# Minibinder variants against an HMA domain-containing protein

The target was an HMA domain-containing protein from Chitinophagaceae.

Target sequence: MKSILMLAAFLIGMQANAQFSKASLQASGLTCSMCSKAVKVALEGVPFVEKVQVDIKNQQYNLTFKSGAAVDFDALSKAVQDAGFSVASLKVNVDLNNVTIEKDKHFELGGQYFHFLNAAGKQLNGATTLSIVDKSFVSAKEFKKWSSASKLTCVQTGKAAACCAKENVAEQARIYHVVI

Starting binder sequence: GLKRKIRRLERATKRVKKPELQTVKRLAKRIIIESMGFDMLLRSNPKMARRLKRIIIRDIREALRLIEEVDPNDRNLQRVKRELERLEREVRRQ

Co-folded model of the target and the binder:
Amino acid sequence: MKSILMLAAFLIGMQANAQFSKASLQASGLTCSMCSKAVKVALEGVPFVEKVQVDIKNQQYNLTFKSGAAVDFDALSKAVQDAGFSVASLKVNVDLNNVTIEKDKHFELGGQYFHFLNAAGKQLNGATTLSIVDKSFVSAKEFKKWSSASKLTCVQTGKAAACCAKENVAEQARIYHVVI
Amino acid sequence: GLKRKIRRLERATKRVKKPELQTVKRLAKRIIIESMGFDMLLRSNPKMARRLKRIIIRDIREALRLIEEVDPNDRNLQRVKRELERLEREVRRQ
């Protein structure tokens, strides 16, 4: 009886981490086919990435994540940077269930915390694309543009500060900043 | 030749360990990959090779500027600088 209950609780937790299945990534500095291949290989080396499909026409990588794996978006950025290139955009596909965007409130999805920097007041239901706009996911110019949308220090650091404790977000928890 | 200069730059780049120097290291890695692509294209696609040559030279000049801005006295960055200058001369010769 206890072993069955512990197994069921474990399986429920694993399903919560399956919220992210697909994303598209654009890299900057792709000047040749060897460069495009280097980024593809780097992304394929990320443990939770199942498939990387190159979309030459749109100059992007279509990513499929492994079912049930915890997704770490910072690992995608790091892989691209360590290959010698930069992320220009990361768009993550999600399916939202009646989420109302609130100014400067953090939203939890799939074990990750998000802070919407635009579209306050909008109600989201169904398929949505989140653009991650943290440092290392966009150009420095784009980061300055989006980070000015909020006075919270988490926008600059990507991590929860003491002011986030009221939302039951642990200090130093990673918070991804997104736009739609 | 070109392959030798690429390998020398790669070895010099691997020695760069300090966290504050990683911007230079990452650009040097980009230059290495671009130069490998250039070497592969020289005979098979000369038009594309000429376009990549300009990009490599631009990126080398940016890396040299970053070295002077970040820490011109670091011994490992001085090694990267020397190998970048040698690689630029070789790329221009092609």

All structures, and the effect of every mutation, came from computational prediction rather than measurement.

1. E34P, in helix 2 of the binder, was predicted to bind far worse than the starting design, which remained the reference. The glutamate had only grazed target T31 and C35, yet with proline the binder could not be placed reliably. Proline lacks the backbone NH that a helix uses for hydrogen bonding, so it may have distorted the helix carrying most of the binder's contacts.

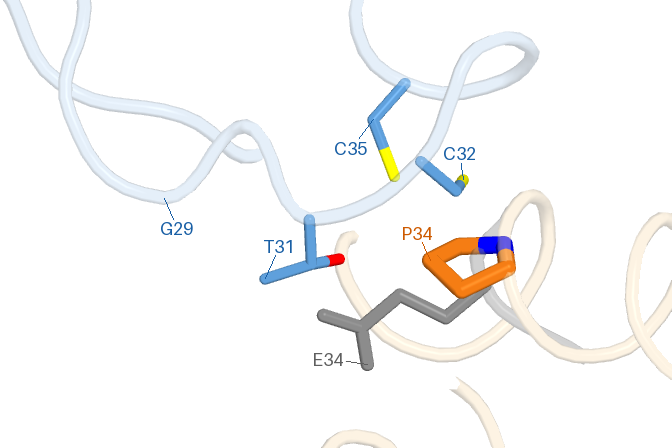
E34P laid onto the earlier design's pose, with the old side chain in gray, the new one in orange and target G29, T31, C32 and C35 in blue. In every panel, a dashed line is a polar contact in that particular model; the description keeps to bonds found in a majority of the models.

2. A28V, also in helix 2, left predicted binding about the same and was not kept. Neither alanine nor the larger, branched valine made a lasting contact with the target, which suggested that a little extra bulk mattered little here.

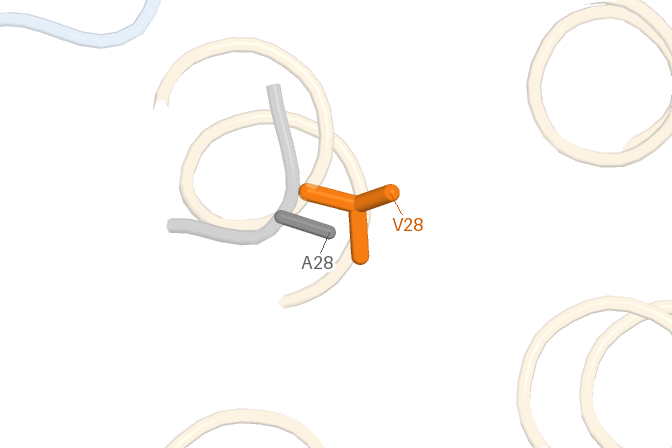
A28V in close-up, with no target residue near enough to be drawn.

3. With I33Y in helix 2, the design was predicted to bind better and became the reference. Isoleucine had rested against a nonpolar patch formed by target M34, C35, A38 and F85. Tyrosine kept C35, A38 and F85 but lost M34. The gain therefore seemed to come from the quality of the fit, perhaps because a broad aromatic ring suited the surface around target F85.

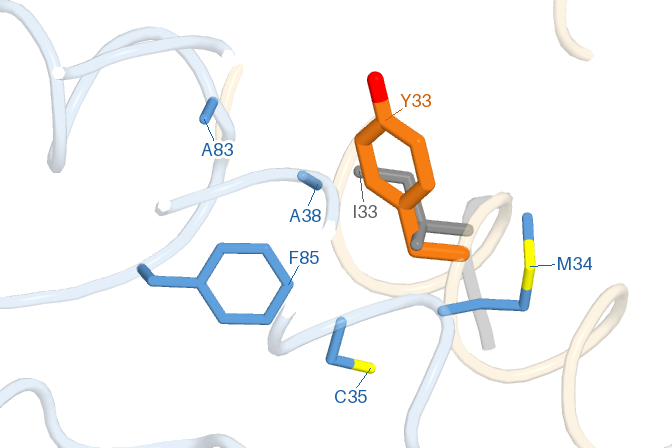
I33Y with target M34, C35, A38, A83 and F85.

4. The helix 2 mutation R26D was predicted to bind far worse than the new reference and was dropped. Arginine had formed a salt bridge with target D82 and had both hydrogen-bonded to and packed against target Q81, despite the nearby positive charge of target K78. The aspartate variant had no dependable binding mode. Its short acidic side chain could not keep the salt bridge and was probably repelled by D82.

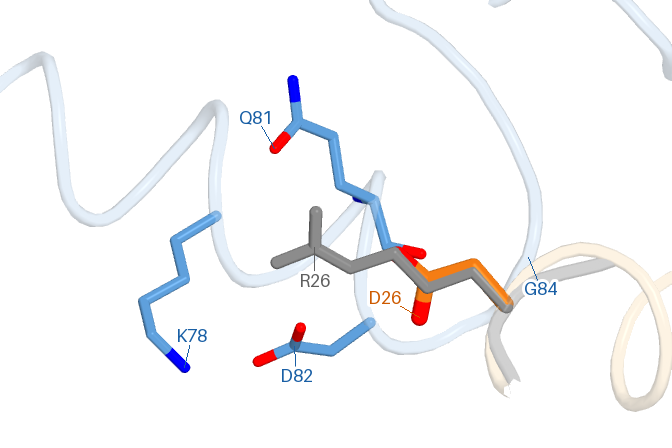
R26D laid onto the earlier design's pose, beside target K78, Q81, D82 and G84.

5. R26S put a small, neutral residue at the same position and was predicted to bind worse, so arginine stayed. Serine made a hydrogen bond to the backbone of target Q81, but the packing against that residue and the salt bridge to target D82 were gone. The hydroxyl apparently replaced only part of what the long, charged side chain had supplied.

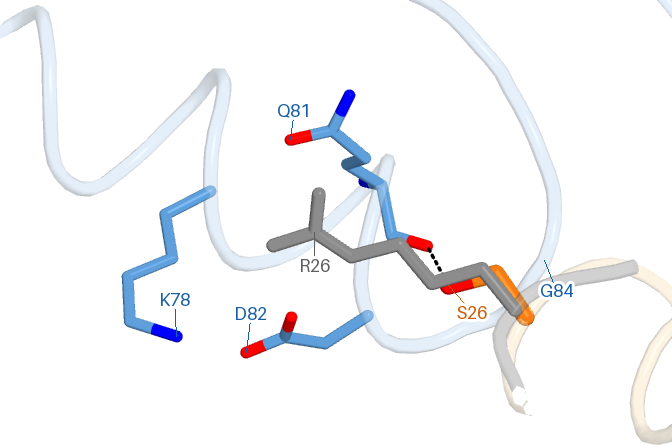
R26S with target K78, Q81, D82 and G84.

6. R26T was predicted to bind far worse than the reference and was set aside. Threonine had neither the reach nor the charge that arginine used at target Q81 and D82, and unlike serine it gave no well-defined complex. Both small residues carry a hydroxyl, so the difference may have lain in threonine's branching next to the backbone, which can be awkward in a helix.

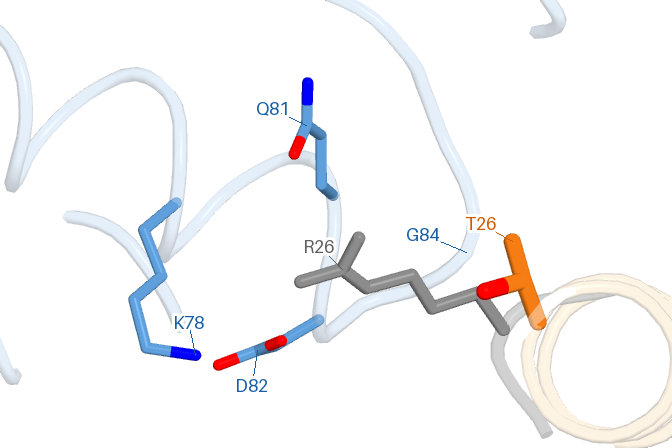
R26T with target K78, Q81, D82 and G84.

7. One turn along helix 2, R30L made predicted binding far worse and was rejected. Arginine had hydrogen-bonded to the backbone of target G84 and lain against G84 and F85 in a target loop. With leucine, the binder's position became uncertain. A leucine side chain offers nonpolar surface but no hydrogen bond donor, so the loss of the backbone bond was a plausible cause.

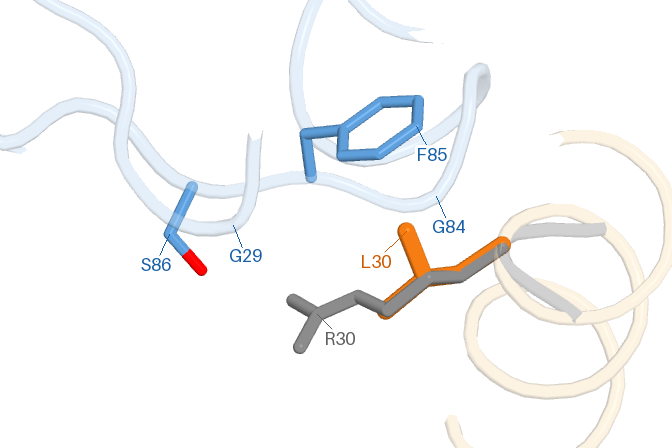
R30L laid onto the earlier design's pose, beside target G29, G84, F85 and S86.

8. The K29L variant, changed at the neighboring helix 2 position, was predicted to bind far worse, and the reference stood. Lysine had donated a hydrogen bond to the backbone of target D82 and leaned on target A83. No reliable complex emerged with leucine, which suggested that a hydrocarbon side chain could not stand in for one ending in an amino group.

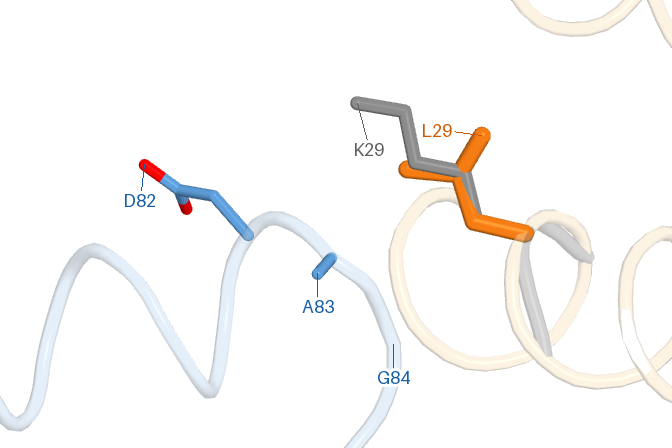
K29L laid onto the earlier design's pose, beside target D82, A83 and G84.

9. Y33G removed the side chain introduced in step 3 and was predicted to bind far worse, so tyrosine was retained. The ring had covered target C35, A38 and F85, and without it the binder found no clear seat on the target. Glycine presumably left that nonpolar patch bare, and its flexibility may also have loosened helix 2.

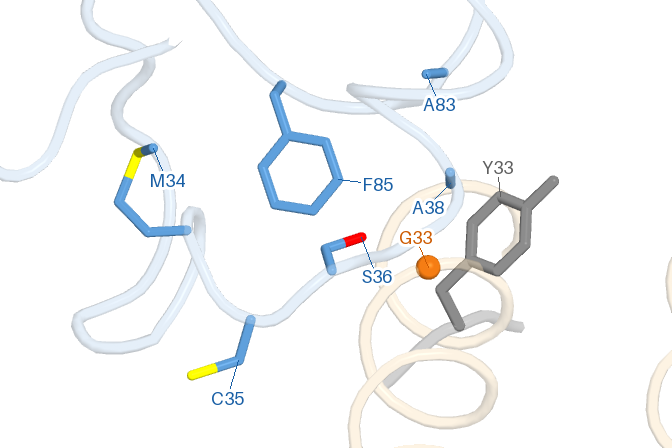
Y33G with target M34, C35, S36, A38, A83 and F85.

10. Predicted binding was far worse with M36T, further along helix 2, and the mutation was discarded. In the reference, binder M36 had packed against target M34, whereas the threonine variant could not be positioned with confidence. Methionine is long and flexible enough to mold itself to another nonpolar side chain; the shorter, more polar threonine probably could not do the same.

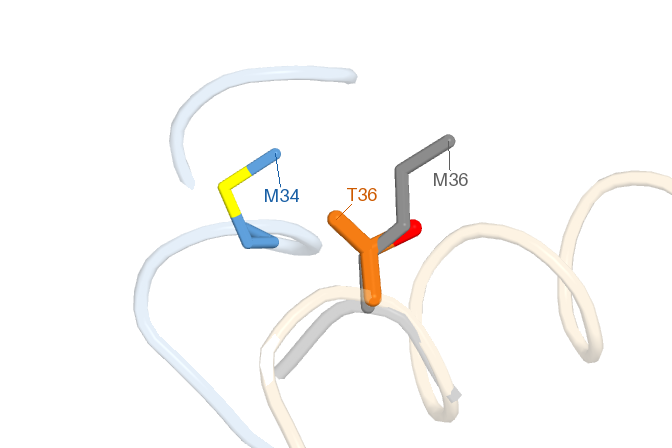
M36T laid onto the earlier design's pose, beside target M34.

11. L41S, in helix 2, was predicted to bind better and joined I33Y in the reference. Neither leucine nor serine touched the target consistently at this position, but binder L52 in helix 3 gained a contact with target T31. Trading a bulky nonpolar residue for a small polar one may have adjusted how the two helices sat together, although the contacts did not establish this.

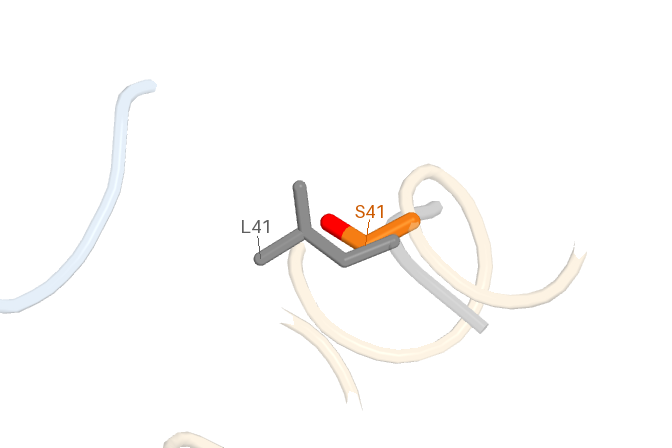
L41S in close-up, with no target residue near enough to be drawn.

12. Against this updated reference, K29F was predicted to bind far worse and was not carried forward. The lysine's hydrogen bond to the backbone of target D82 disappeared, and phenylalanine made no stable contact in its place. Together with K29L, this pointed to a need for a hydrogen bond donor or positive charge at binder position 29, which neither aliphatic nor aromatic bulk had met.

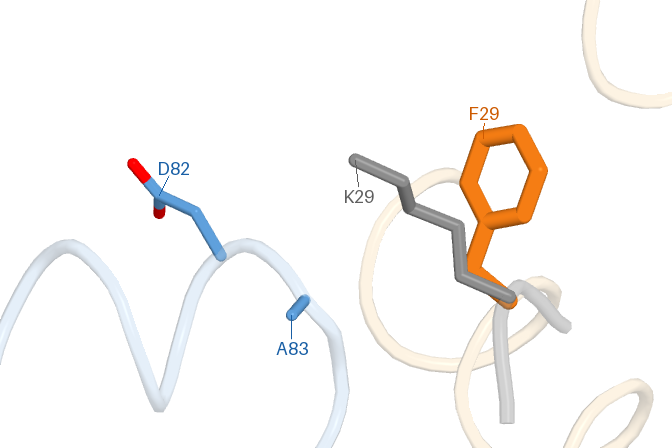
K29F with target D82 and A83.

13. R30M was predicted to bind far worse, leaving the reference unchanged. The binder was modelled in a different pose, where methionine only brushed target P47 and K66 and the arginine's contacts with target G84 and F85 were absent. Methionine keeps much of arginine's length and flexibility, so the charged, hydrogen-bonding tip appeared to be what had held this position on the loop.

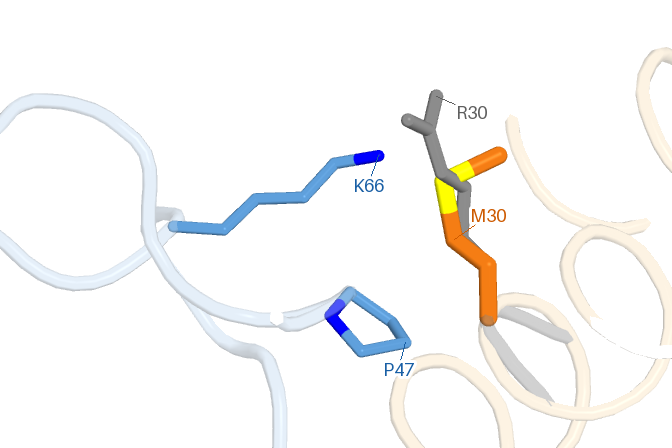
R30M with the old binder laid onto the new pose, beside target P47 and K66.

14. The design carrying Q22L in helix 2 was predicted to bind better and became the reference, with I33Y and L41S retained. Neither glutamine nor leucine had a persistent target contact. One turn away, however, binder R26 now packed against target D82 as well as forming its salt bridge. Leucine favors helices and may have steadied this stretch, helping indirectly to position the arginine.

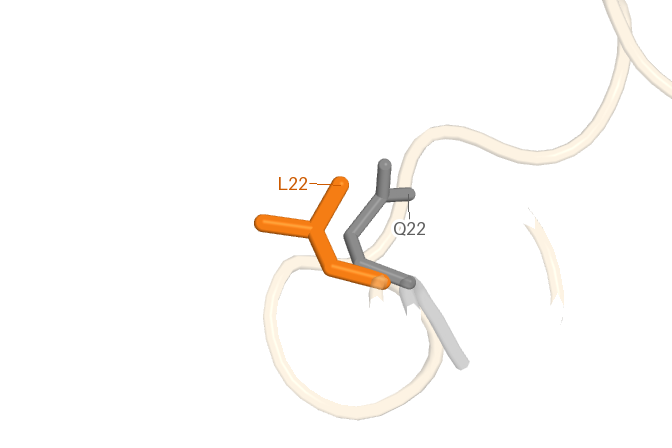
Q22L in close-up, with no target residue near enough to be drawn.

15. R26V, made on that background, was predicted to bind far worse and was dropped. Arginine had lain against target Q81 and D82, with a hydrogen bond to the former and a salt bridge to the latter. Valine's side chain could make neither polar interaction, and no trustworthy pose was found. It also shared threonine's branched shape, consistent with step 6.

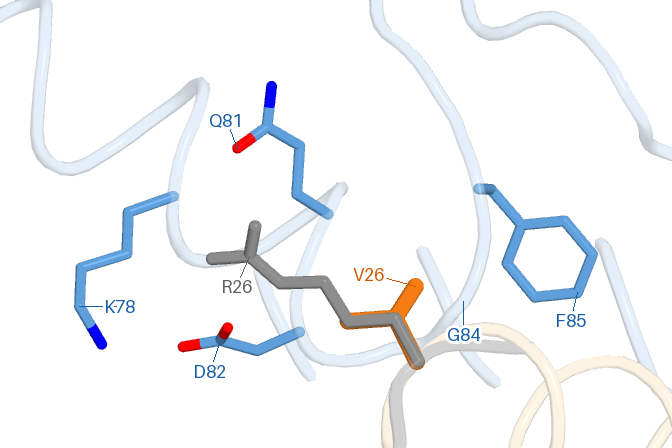
R26V laid onto the earlier design's pose, beside target K78, Q81, D82, G84 and F85.

16. With R26Y, predicted binding was again far worse, and arginine was kept. The contacts with target Q81 and D82 gave way to a poorly defined complex. Tyrosine is large and can form hydrogen bonds, but it is rigid and uncharged. The result supported the inference that this site favored a positive charge on a long, flexible side chain.

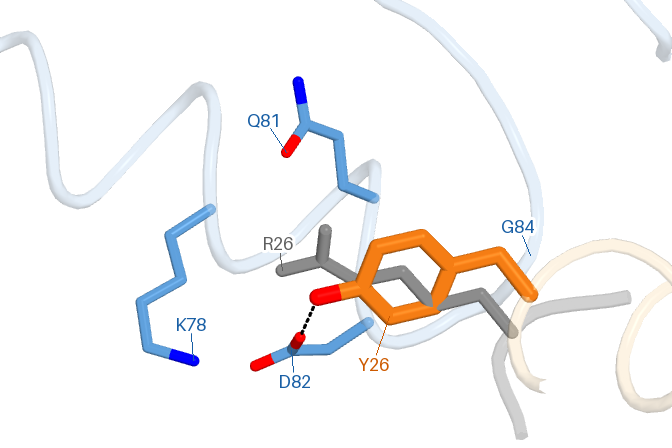
R26Y with target K78, Q81, D82 and G84.

17. R30A was predicted to bind far worse than the reference and was not adopted. Trimming the side chain to a methyl group removed the atoms that had bonded to the backbone of target G84 and met target F85, and the binder had no settled placement. Alanine suits helices well, so lost contacts were a likelier explanation than a damaged fold.

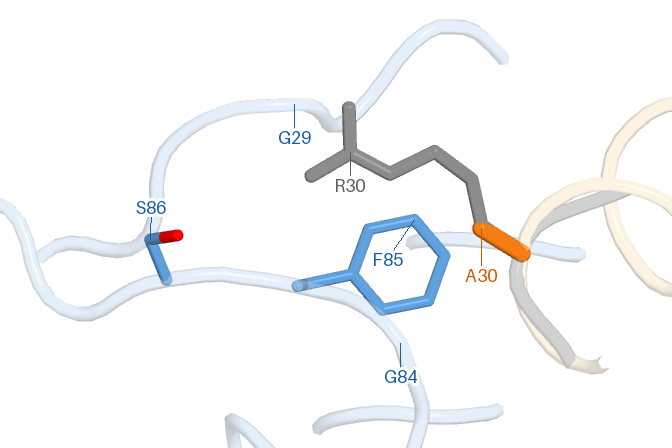
R30A laid onto the earlier design's pose, beside target G29, G84, F85 and S86.

18. E34D, which preserved the charge but shortened the side chain by one carbon, was predicted to bind far worse and was rejected. Glutamate had made only glancing contact with target T31 and C35, yet the aspartate variant yielded no convincing complex. Those contacts did not explain so large a loss. Aspartate, like the proline of step 1, favors helices less than glutamate does, so both may have disturbed helix 2.

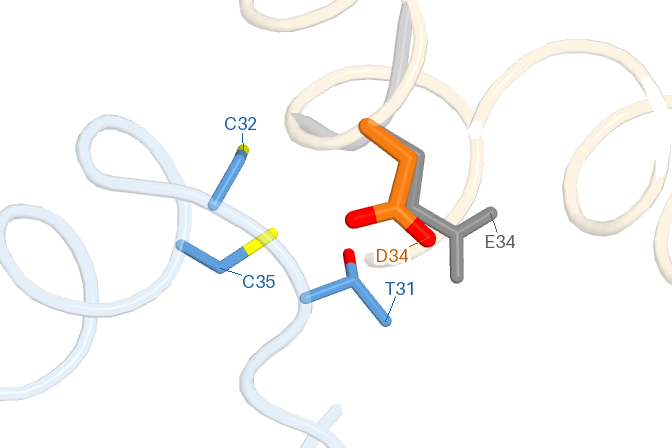
E34D laid onto the earlier design's pose, beside target T31, C32 and C35.

The best design overall was the reference from step 14, Q22L/I33Y/L41S. It was predicted to bind far better than the starting design, and its interface was modelled with confidence.

Final binder sequence: GLKRKIRRLERATKRVKKPELLTVKRLAKRIIYESMGFDMSLRSNPKMARRLKRIIIRDIREALRLIEEVDPNDRNLQRVKRELERLEREVRRQ

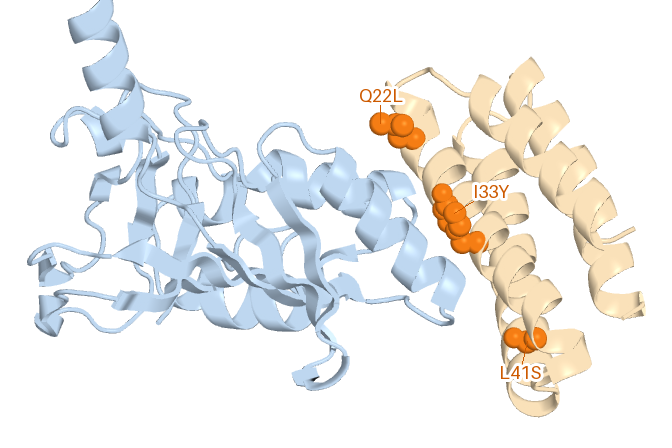
The whole final complex, with the target in pale blue, the binder in pale orange and the side chains that differ from the start as orange spheres.

For this target, the predictions favored a binder helix that presented long, positively charged side chains to the stretch from target Q81 to F85. Binder R26 engaged target Q81 and paired with D82, binder K29 hydrogen-bonded to the backbone of target D82, and binder R30 bonded to the backbone of target G84 while resting on G84 and F85. Every replacement tried at these positions was predicted to bind worse, with serine at 26 costing the least.

Beside this polar group, the predictions favored nonpolar cover. At binder position 33, tyrosine was preferred to isoleucine, and strongly to glycine, over target C35, A38 and F85. Binder M36 and M40 met target M34. From helix 3, binder L52 lay against target T31 and C32, and binder I55 against target T31. Positions 40, 52 and 55 were never varied, so their preferences remained untested. Leucine at binder position 22 and serine at 41 were also favored, apparently through indirect effects on the interface.

The changes to avoid, according to the predictions, were removing the basic side chains at binder positions 26, 29 and 30, stripping away nonpolar surface at 33 or 36, and placing a poor helix former such as proline or aspartate at 34, even though that position hardly met the target.